# Side-chain replacements in a minibinder against a SKI/SNO/DAC domain-containing protein

The target is a SKI/SNO/DAC domain-containing protein from Archelosauria.

Target sequence: GEFQTGYQEIEGINLGYLQVNGTQMFALAQVLSDLFKDIPRTTISKKMETLKIKSRRCDLRELRTLKAIRSVPTRAVKCSLISKADLEALCSSCKGLGPGRRKRKRR

Starting binder sequence: MSERARELLRELRDLIDRLSEEFGKQLMDMVLEEALYRIAEEEGEDVDVDSLSASQARQLLSFLDENFGGYDDRFAREFDRLRREFQEVERQQ

In silico complex, binder last:
């Protein structure tokens, strides 16, 4: 194919990627849904802003590739990408929050 | 798809536009992309953002409620109302 693709385990979660100019890029929707499932999205957005992480829109070739590996739905018309380096920075920023929404359980 | 369902989908799009104005387009785009991903996984089938089924619309509204329902009672009530309306349409099909 046009891109090298695969699945990478990040923090115990299997995430699809495509390689663009030597950089692994991940579908932001899959990252949020599978890796950051229980962290409020306003919190994620604030952390991305603070860390100066900017997702970017995929182009048509990237979108087709992401559909082929099932990182986005087949009928998706747009997709945002995040680099591995930015993903790792976001993971580090979220460590105090713990996985999931278990923070809303008993204290 | 019934005329009522089309009307409700237009109301849902208006609500999404208002959320975008309130919380910012980038956050809203992020939330919507994730919602469609989750709905497609849950149903095991493709999701067409421009032609959501009543069931898919209710799932989207539940996800919006999870993300925004605690910020403004007016949005929370809209989520509840539209979910009920889509459920009624689904019952009658």
């Amino acid at each position: 194919g046009e891109f090298q693709t695969g699945y990478q385990e990040i923090e115990g979660i299997n995430l699809g990627y495509l390689q663009v100019n030597g950089t692994q890029m991940f579908a932001l929707a899959q990252v949020l849904s599978d890796l950051f499932k229980d962290i409020p999205r306003t919190t994620i957005s604030k952390k991305m802003e603070t860390l100066k992480i900017k997702s970017r829109r995929c182009d048509l070739r990237e979108l087709r590739t992401l559909k082929a590996i099932r990182s986005v739905p087949t009928r998706a018309v747009k997709c945002s990408l995040i680099s591995k380096a930015d993903l790792e920075a976001l993971c580090s920023s979220c460590k105090g929050l713990g996985p999931g929404r278990r923070k809303r359980k008993r204290r | 798809m019934s005329e009522r369902a089309r009307e409700l989908l237009r109301e849902l799009r208006d609500l999404i536009d208002r959320l975008s104005e309130e919380f910012g387009k980038q956050l809203m785009d992020m939330v919507l992309e994730e919602a469609l991903y989750r709905i497609a996984e849950e149903e095991g089938e493709d999701v067409d953002v421009d032609s959501l089924s009543a069931s898919q619309a209710r799932q989207l509204l539940s996800f919006l409620d999870e993300n925004f329902g605690g910020y403004d009672d007016r949005f929370a009530r809209e989520f509840d109302r539209l979910r009920r309306e889509f459920q009624e349409v689904e019952r009658q099909q």

Every structure and every effect on binding described here is a computed prediction, not a measurement.

1. The first design puts arginine in place of Gln26 and proline in place of Gly44, and by the model it is more likely to bind than the starting binder. Neither old residue has a lasting contact with the target. Arg26, on helix 2, hydrogen-bonds to the backbone of target Ile53, while Pro44 grazes target Arg75 and may stiffen the loop after that helix. The binder also shifts on the target, and neither replacement can be credited alone. This design becomes the parent, the best so far and the basis for further changes.

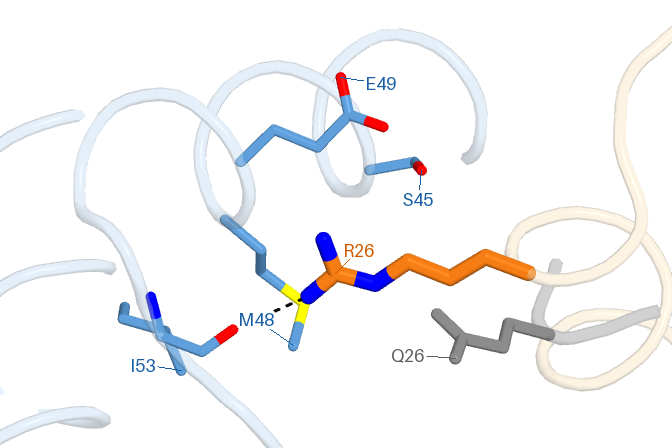
Arginine in place of binder Gln26, with target Ser45, Met48, Glu49 and Ile53; the old side chain is gray, the new one orange and the target's residues blue. The close-ups each come from a single predicted structure, whose polar contacts are dashed; the text goes by what most predictions agree on, which may be fewer bonds.

2. With phenylalanine in place of Val31 and glutamate in place of Arg38, the binder is far less likely to bind, by the model. In the parent, Val31 rests against target Arg41, and binder Arg38 lies near that same positive charge. Glutamate might be expected to relieve the repulsion, yet the variant cannot be placed reliably on the target. The aromatic ring may crowd the site, but no contacts are available to confirm this.

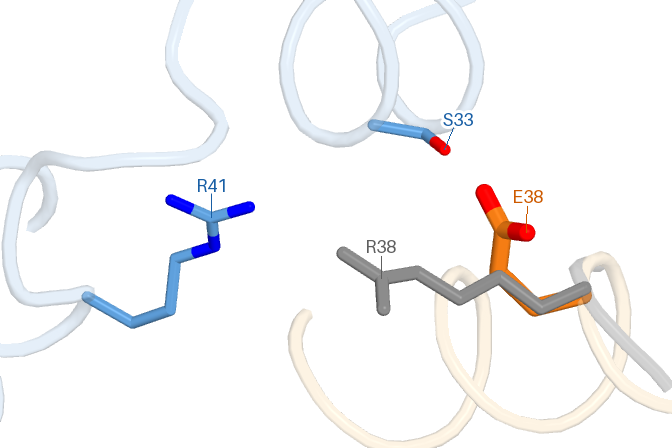
Glutamate in place of binder Arg38, laid onto the parent's pose, with target Ser33 and Arg41.

3. Next come lysine in place of Glu41, asparagine in place of Glu45 and asparagine in place of Asp73. The model finds this design less likely to bind. Binder position 41 still lies against target Pro73, position 45 still brushes target Arg75, and position 73, on helix 4, stays out of the interface. The contacts do not explain the loss, though removing three acids may be unfavorable against so basic a target.

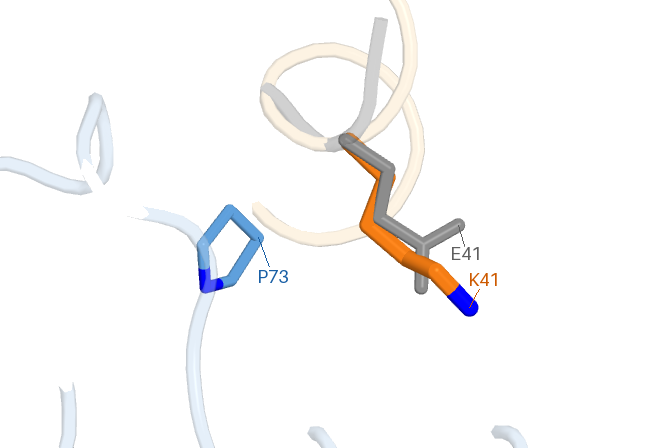
Lysine in place of binder Glu41, beside target Pro73.

4. Glycine in place of Glu34, together with glutamate in place of Asp46, leaves the binder much less likely to bind in the prediction. The parent's Glu34 lies against target Leu32 and forms a salt bridge with target Arg41, while its Asp46 pairs with target Arg75 and touches target Val77. No dependable arrangement emerges for the variant. Glycine is the likelier cause, since it removes a charged side chain and tends to destabilize helices, whereas Glu46 keeps its charge.

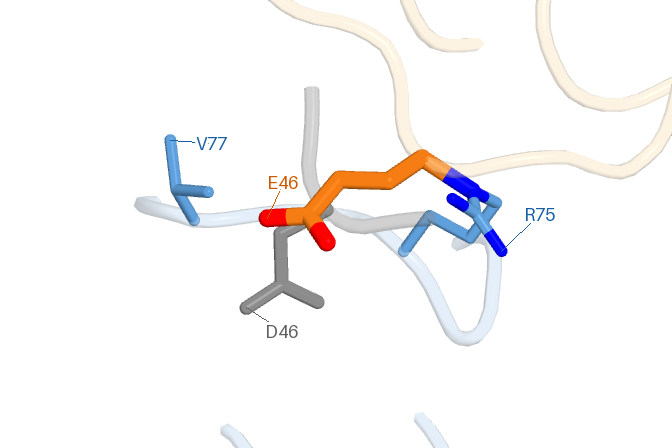
Glutamate in place of binder Asp46, with target Arg75 and Val77.

5. This design carries glutamate in place of Asp17 and alanine in place of Glu43. By the model, it is more likely to bind. Position 17, on helix 1, is outside the interface with either residue. In the loop, Glu43 only grazes target Arg75, whereas Ala43 packs against it, suggesting that close fit matters more here than opposite charge. Binder Glu33 also gains a salt bridge with target Arg57, and binder Asn67 meets target Arg41. Both replacements pass into the new parent.

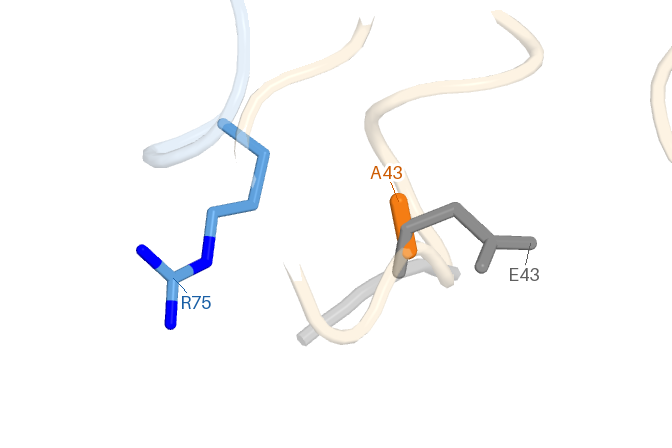
Alanine in place of binder Glu43, next to target Arg75.

6. Leucine in place of Glu33 and tryptophan in place of Glu66 give a design that the model rates far less likely to bind. The parent's Glu33 pairs with target Arg57, lies against target Cys79 and Ser80, and hydrogen-bonds to both the backbone and side chain of that serine. Glu66, on helix 3, has no regular partner. The variant has no trustworthy placement, plausibly because a leucine side chain can make none of those polar bonds.

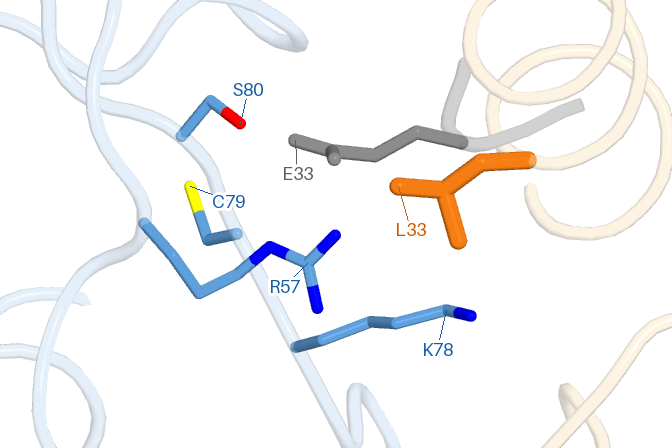
Leucine in place of binder Glu33, with target Arg57, Lys78, Cys79 and Ser80.

7. With glutamate in place of Ala40 and glutamate in place of Tyr71, the binder is predicted to be much less likely to bind. Ala40 nestles against target Pro73, Arg75 and Ala76, and the longer, charged Glu40 holds none of these contacts. On helix 3, Tyr71 packs against target Thr42 and hydrogen-bonds to it, while Glu71 hardly reaches it. Binder Tyr37 also loses its hydrogen bond to the backbone of target Ser71. Either replacement could be responsible.

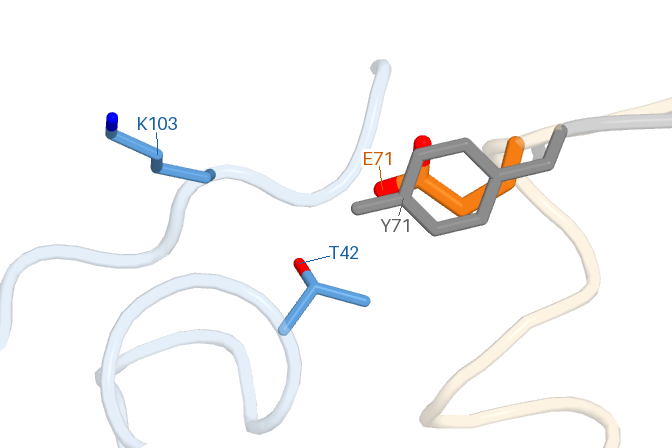
Glutamate in place of binder Tyr71, with target Thr42 and Lys103.

8. Here the binder has alanine in place of Met28, threonine in place of Glu45 and asparagine in place of Ser51. It is more likely to bind, by the model. Positions 28 and 51 make no persistent contact before or after, and Thr45 skims target Arg75 just as the glutamate does. The contacts offer no explanation, although an effect on the binder's own shape is possible. All three replacements are carried forward in the new parent.

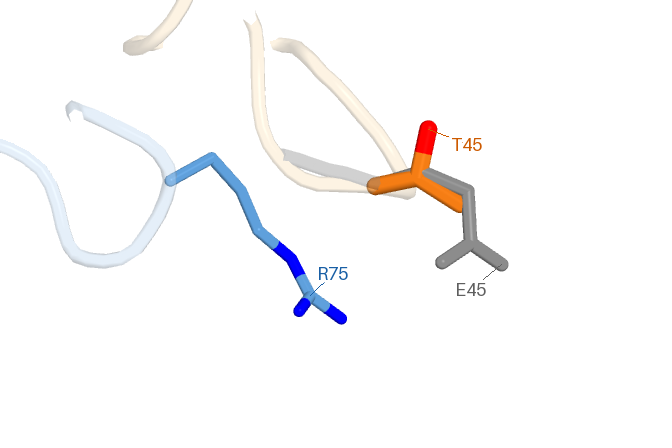
Threonine in place of binder Glu45, near target Arg75.

9. Asparagine in place of Arg26 and tryptophan in place of Val31 make the design less likely to bind, according to the model. The shorter Asn26 loses the hydrogen bond to the backbone of target Ile53. Trp31, for all its size, does not keep valine's contact with target Arg41, and binder Asn67 loses that arginine too. Together with design 2, this suggests that aromatic rings suit position 31 poorly, though neither ring is tested alone.

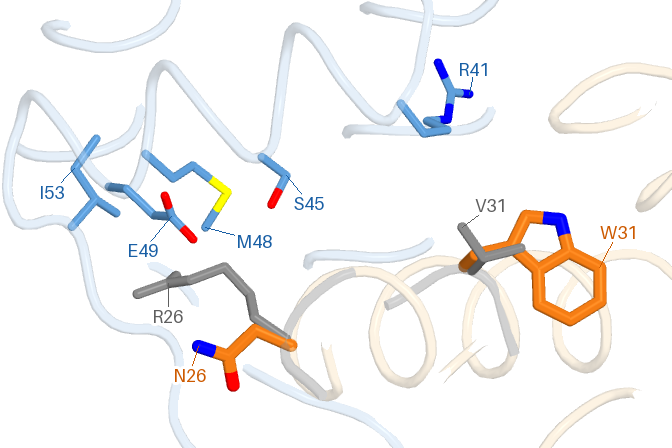
Asparagine in place of binder Arg26 and tryptophan in place of Val31, with target Arg41, Ser45, Met48, Glu49 and Ile53.

10. The replacements are leucine in place of Ala40, serine in place of Asp46 and tryptophan in place of Tyr71. The model judges the result far less likely to bind. Leu40 still touches target Pro73 and Arg75 but loses Ala76. Ser46 trades the salt bridge with target Arg75 for a hydrogen bond to its backbone, and Trp71 meets target Thr42 without tyrosine's hydrogen bond. The main-chain bond between binder Val47 and target Arg75 also disappears, perhaps because the bulkier leucine displaces the target's loop.

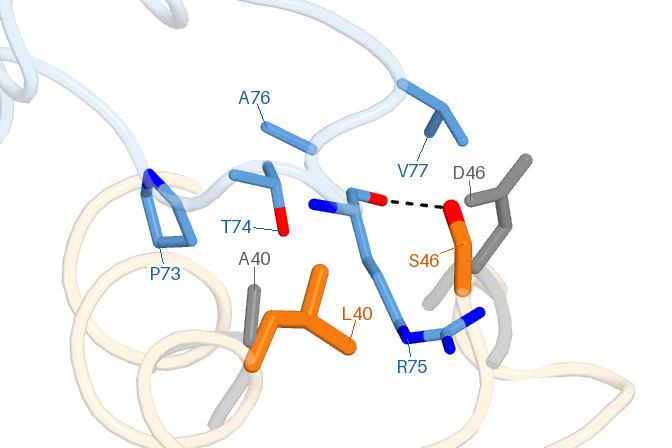
Leucine in place of binder Ala40 and serine in place of Asp46, with target Pro73, Thr74, Arg75, Ala76 and Val77.

11. Given serine in place of Ala43 and isoleucine in place of Tyr71, the binder is about as likely to bind as the parent, by the model. Ser43 makes only light contact with target Arg75, and Ile71 merely brushes target Thr42, with no hydrogen bond. The tyrosine's bond therefore seems dispensable, which points toward position 40 in designs 7 and 10. The parent is kept.

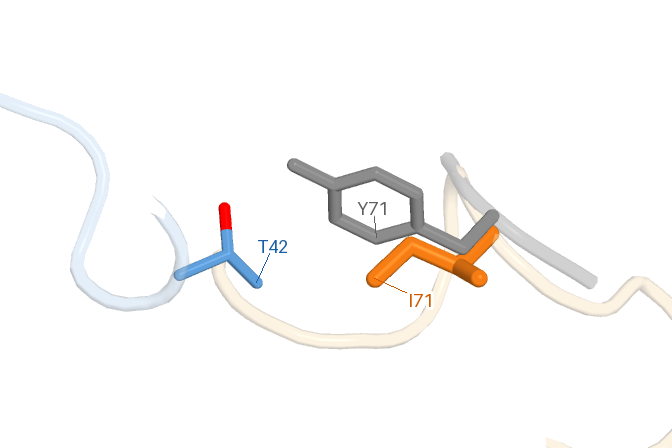
Isoleucine in place of binder Tyr71, beside target Thr42.

12. Lysine in place of Arg26 and serine in place of Thr45 leave the predicted likelihood of binding about the same. Lys26 keeps the positive charge but not the hydrogen bond to the backbone of target Ile53, so that bond appears to contribute little. Ser45 grazes target Arg75 much as threonine does. Neither replacement is adopted.

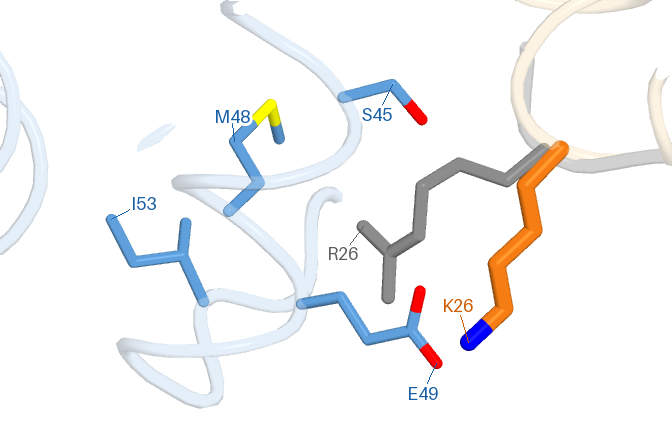
Lysine in place of binder Arg26, with target Ser45, Met48, Glu49 and Ile53.

13. This design combines leucine in place of Arg26, arginine in place of Glu41 and proline in place of Asp46. By the model it is about as likely to bind as the parent, which stays. Leu26 exchanges the backbone hydrogen bond for packing against target Ser45 and Glu49, and the binder's new Arg41 still leans on target Pro73. Pro46 only skims target Arg75 and Val77. The salt bridge from Asp46 thus looks expendable, unless the other changes compensate, which strengthens the case against Gly34 in design 4.

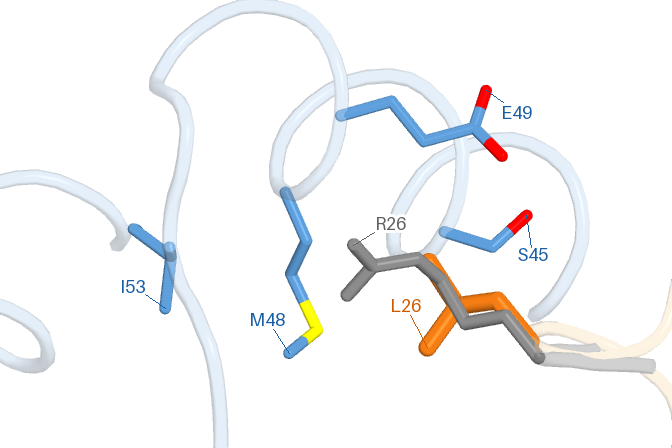
Leucine in place of binder Arg26, with target Ser45, Met48, Glu49 and Ile53.

14. With proline in place of Ala43 and glycine in place of Pro44, the design is less likely to bind in the model's estimate. The parent holds target Arg75 through packing by Ala43 and a hydrogen bond from the backbone of Pro44. Pro43 loses the contact, and Gly44 retains only a glancing one. Moving the rigid residue and putting a flexible one beside it probably changes how the loop meets the arginine.

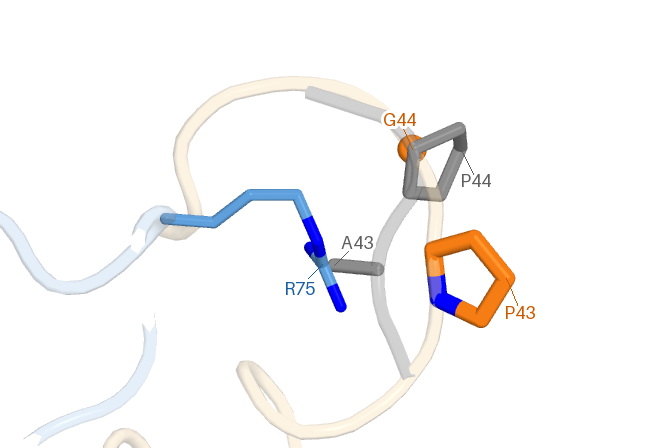
Proline in place of binder Ala43 and glycine in place of Pro44, with target Arg75.

15. Aspartate in place of Glu34, leucine in place of Ala40 and histidine in place of Val47 make the binder far less likely to bind, by the model. Asp34 keeps the salt bridge with target Arg41 but loses the hydrogen bond to the backbone of target Ser33. Leu40 leaves target Pro73, Arg75 and Ala76, and His47 packs there instead. Binder Glu33 also loses contact with target Cys79 and its bond to the backbone of target Ser80. New contacts, including a salt bridge from binder Asp29 to target Arg57, apparently do not make up for this rearrangement.

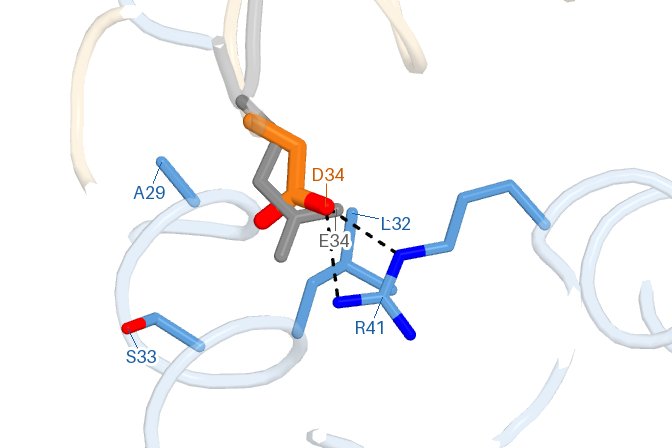
Aspartate in place of binder Glu34, with target Ala29, Leu32, Ser33 and Arg41.

16. The binder now takes aspartate in place of Ala40, tyrosine in place of Asp48 and histidine in place of Tyr71. It is computed to be much less likely to bind. Tyr48 rests on target Val77 as the aspartate does, but Asp40 and His71 both lose their hold on the target. Binder Glu33 no longer pairs with target Arg57, nor does binder Tyr37 bond to target Ser71. As in design 7, an acid seems ill suited to the snug site that alanine fills.

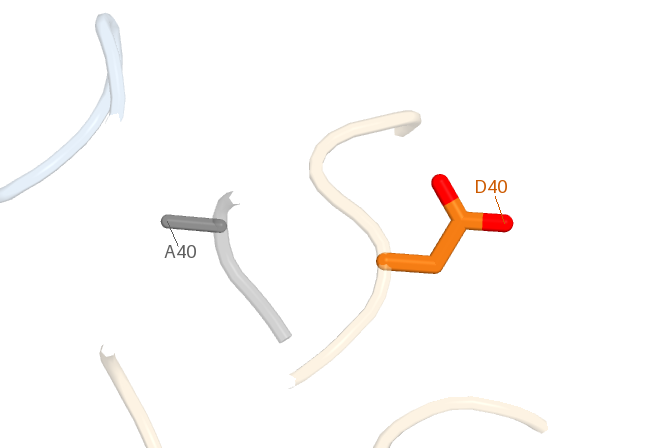
Aspartate in place of binder Ala40, with the parent laid onto the new pose and no target residue near enough to draw.

17. With tryptophan in place of Glu34, aspartate in place of Ala40 and glutamine in place of Ala43, the model finds the binder far less likely to bind. Trp34 covers target Leu32, Ser33 and Arg41 but makes neither the salt bridge nor the backbone hydrogen bond. Asp40 touches only target Pro73, and Gln43 loses target Arg75. Packing seems a poor substitute for glutamate's polar bonds, although the three effects cannot be separated.

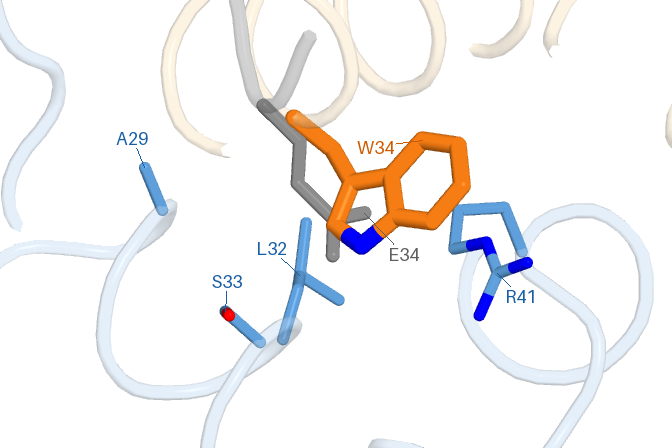
Tryptophan in place of binder Glu34, with target Ala29, Leu32, Ser33 and Arg41.

18. Leucine in place of Arg26 and leucine in place of Met30 yield a design about as likely to bind as the parent, by the model. Leu26 gives up the bond to target Ile53 and lies along target Ser45, Met48 and Glu49. Leu30 keeps methionine's contacts with target Leu32 and Ser45 while swapping target Arg41 and Ile44 for Leu28 and Met48. This largely nonpolar patch appears to accept either side chain. The parent is unchanged.

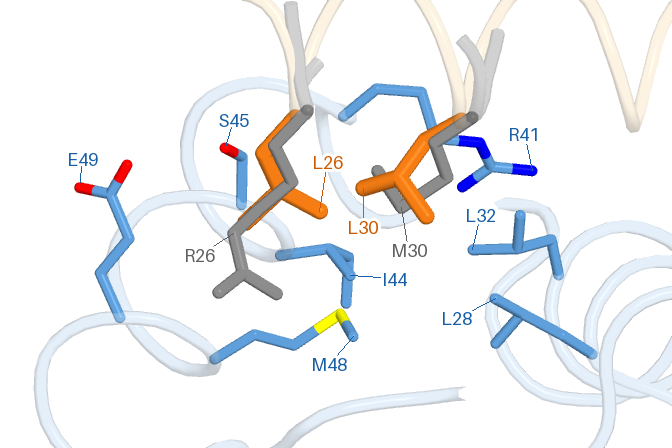
Leucine in place of both binder Arg26 and Met30, with target Leu28, Leu32, Arg41, Ile44, Ser45, Met48 and Glu49.

The best design overall is design 8, which by the model is far more likely to bind than the starting binder and has a confidently predicted interface. It carries Arg26 and Pro44 from design 1, Glu17 and Ala43 from design 5, and its own Ala28, Thr45 and Asn51.

Final binder sequence: MSERARELLRELRDLIERLSEEFGKRLADMVLEEALYRIAEEAPTDVDVDNLSASQARQLLSFLDENFGGYDDRFAREFDRLRREFQEVERQQ

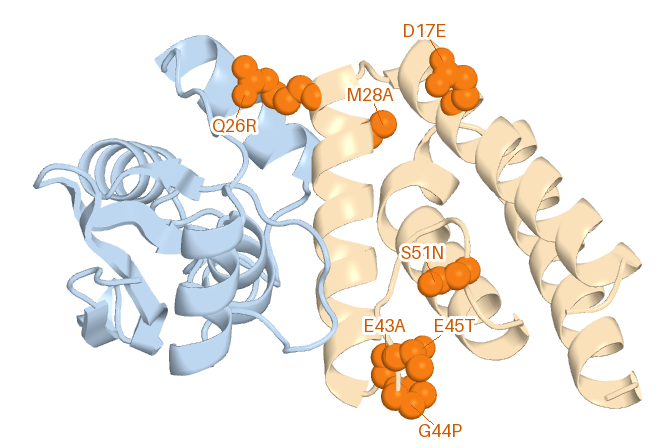
The whole final complex, with the target pale blue, the binder pale orange and the side chains that differ from the start as orange spheres.

The predictions favor an interface carried by binder helix 2 and the loop after it, though each preference is inferred from replacements made in groups. On the helix they favor glutamate at 33, for target Arg57 and Ser80, and glutamate at 34, for target Arg41 and the backbone of Ser33. Nonpolar side chains at binder positions 27, 30 and 31 gather around target Arg41, with methionine or leucine acceptable at 30. Binder Tyr37, never replaced, spans a target helix and loop, and a small alanine at 40 fits against target Pro73, Arg75 and Ala76.

In the binder's loop, the predictions favor alanine or serine at 43 and proline at 44, with the backbone at 44 and 47 hydrogen-bonding to target Arg75. Binder positions 26, 46 and 71 each tolerate at least one replacement that removes a polar contact. The changes to avoid, by the model, are larger or acidic residues at 40, loss of either glutamate at 33 or 34, aromatic rings at 31, and moving the proline from 44 to 43.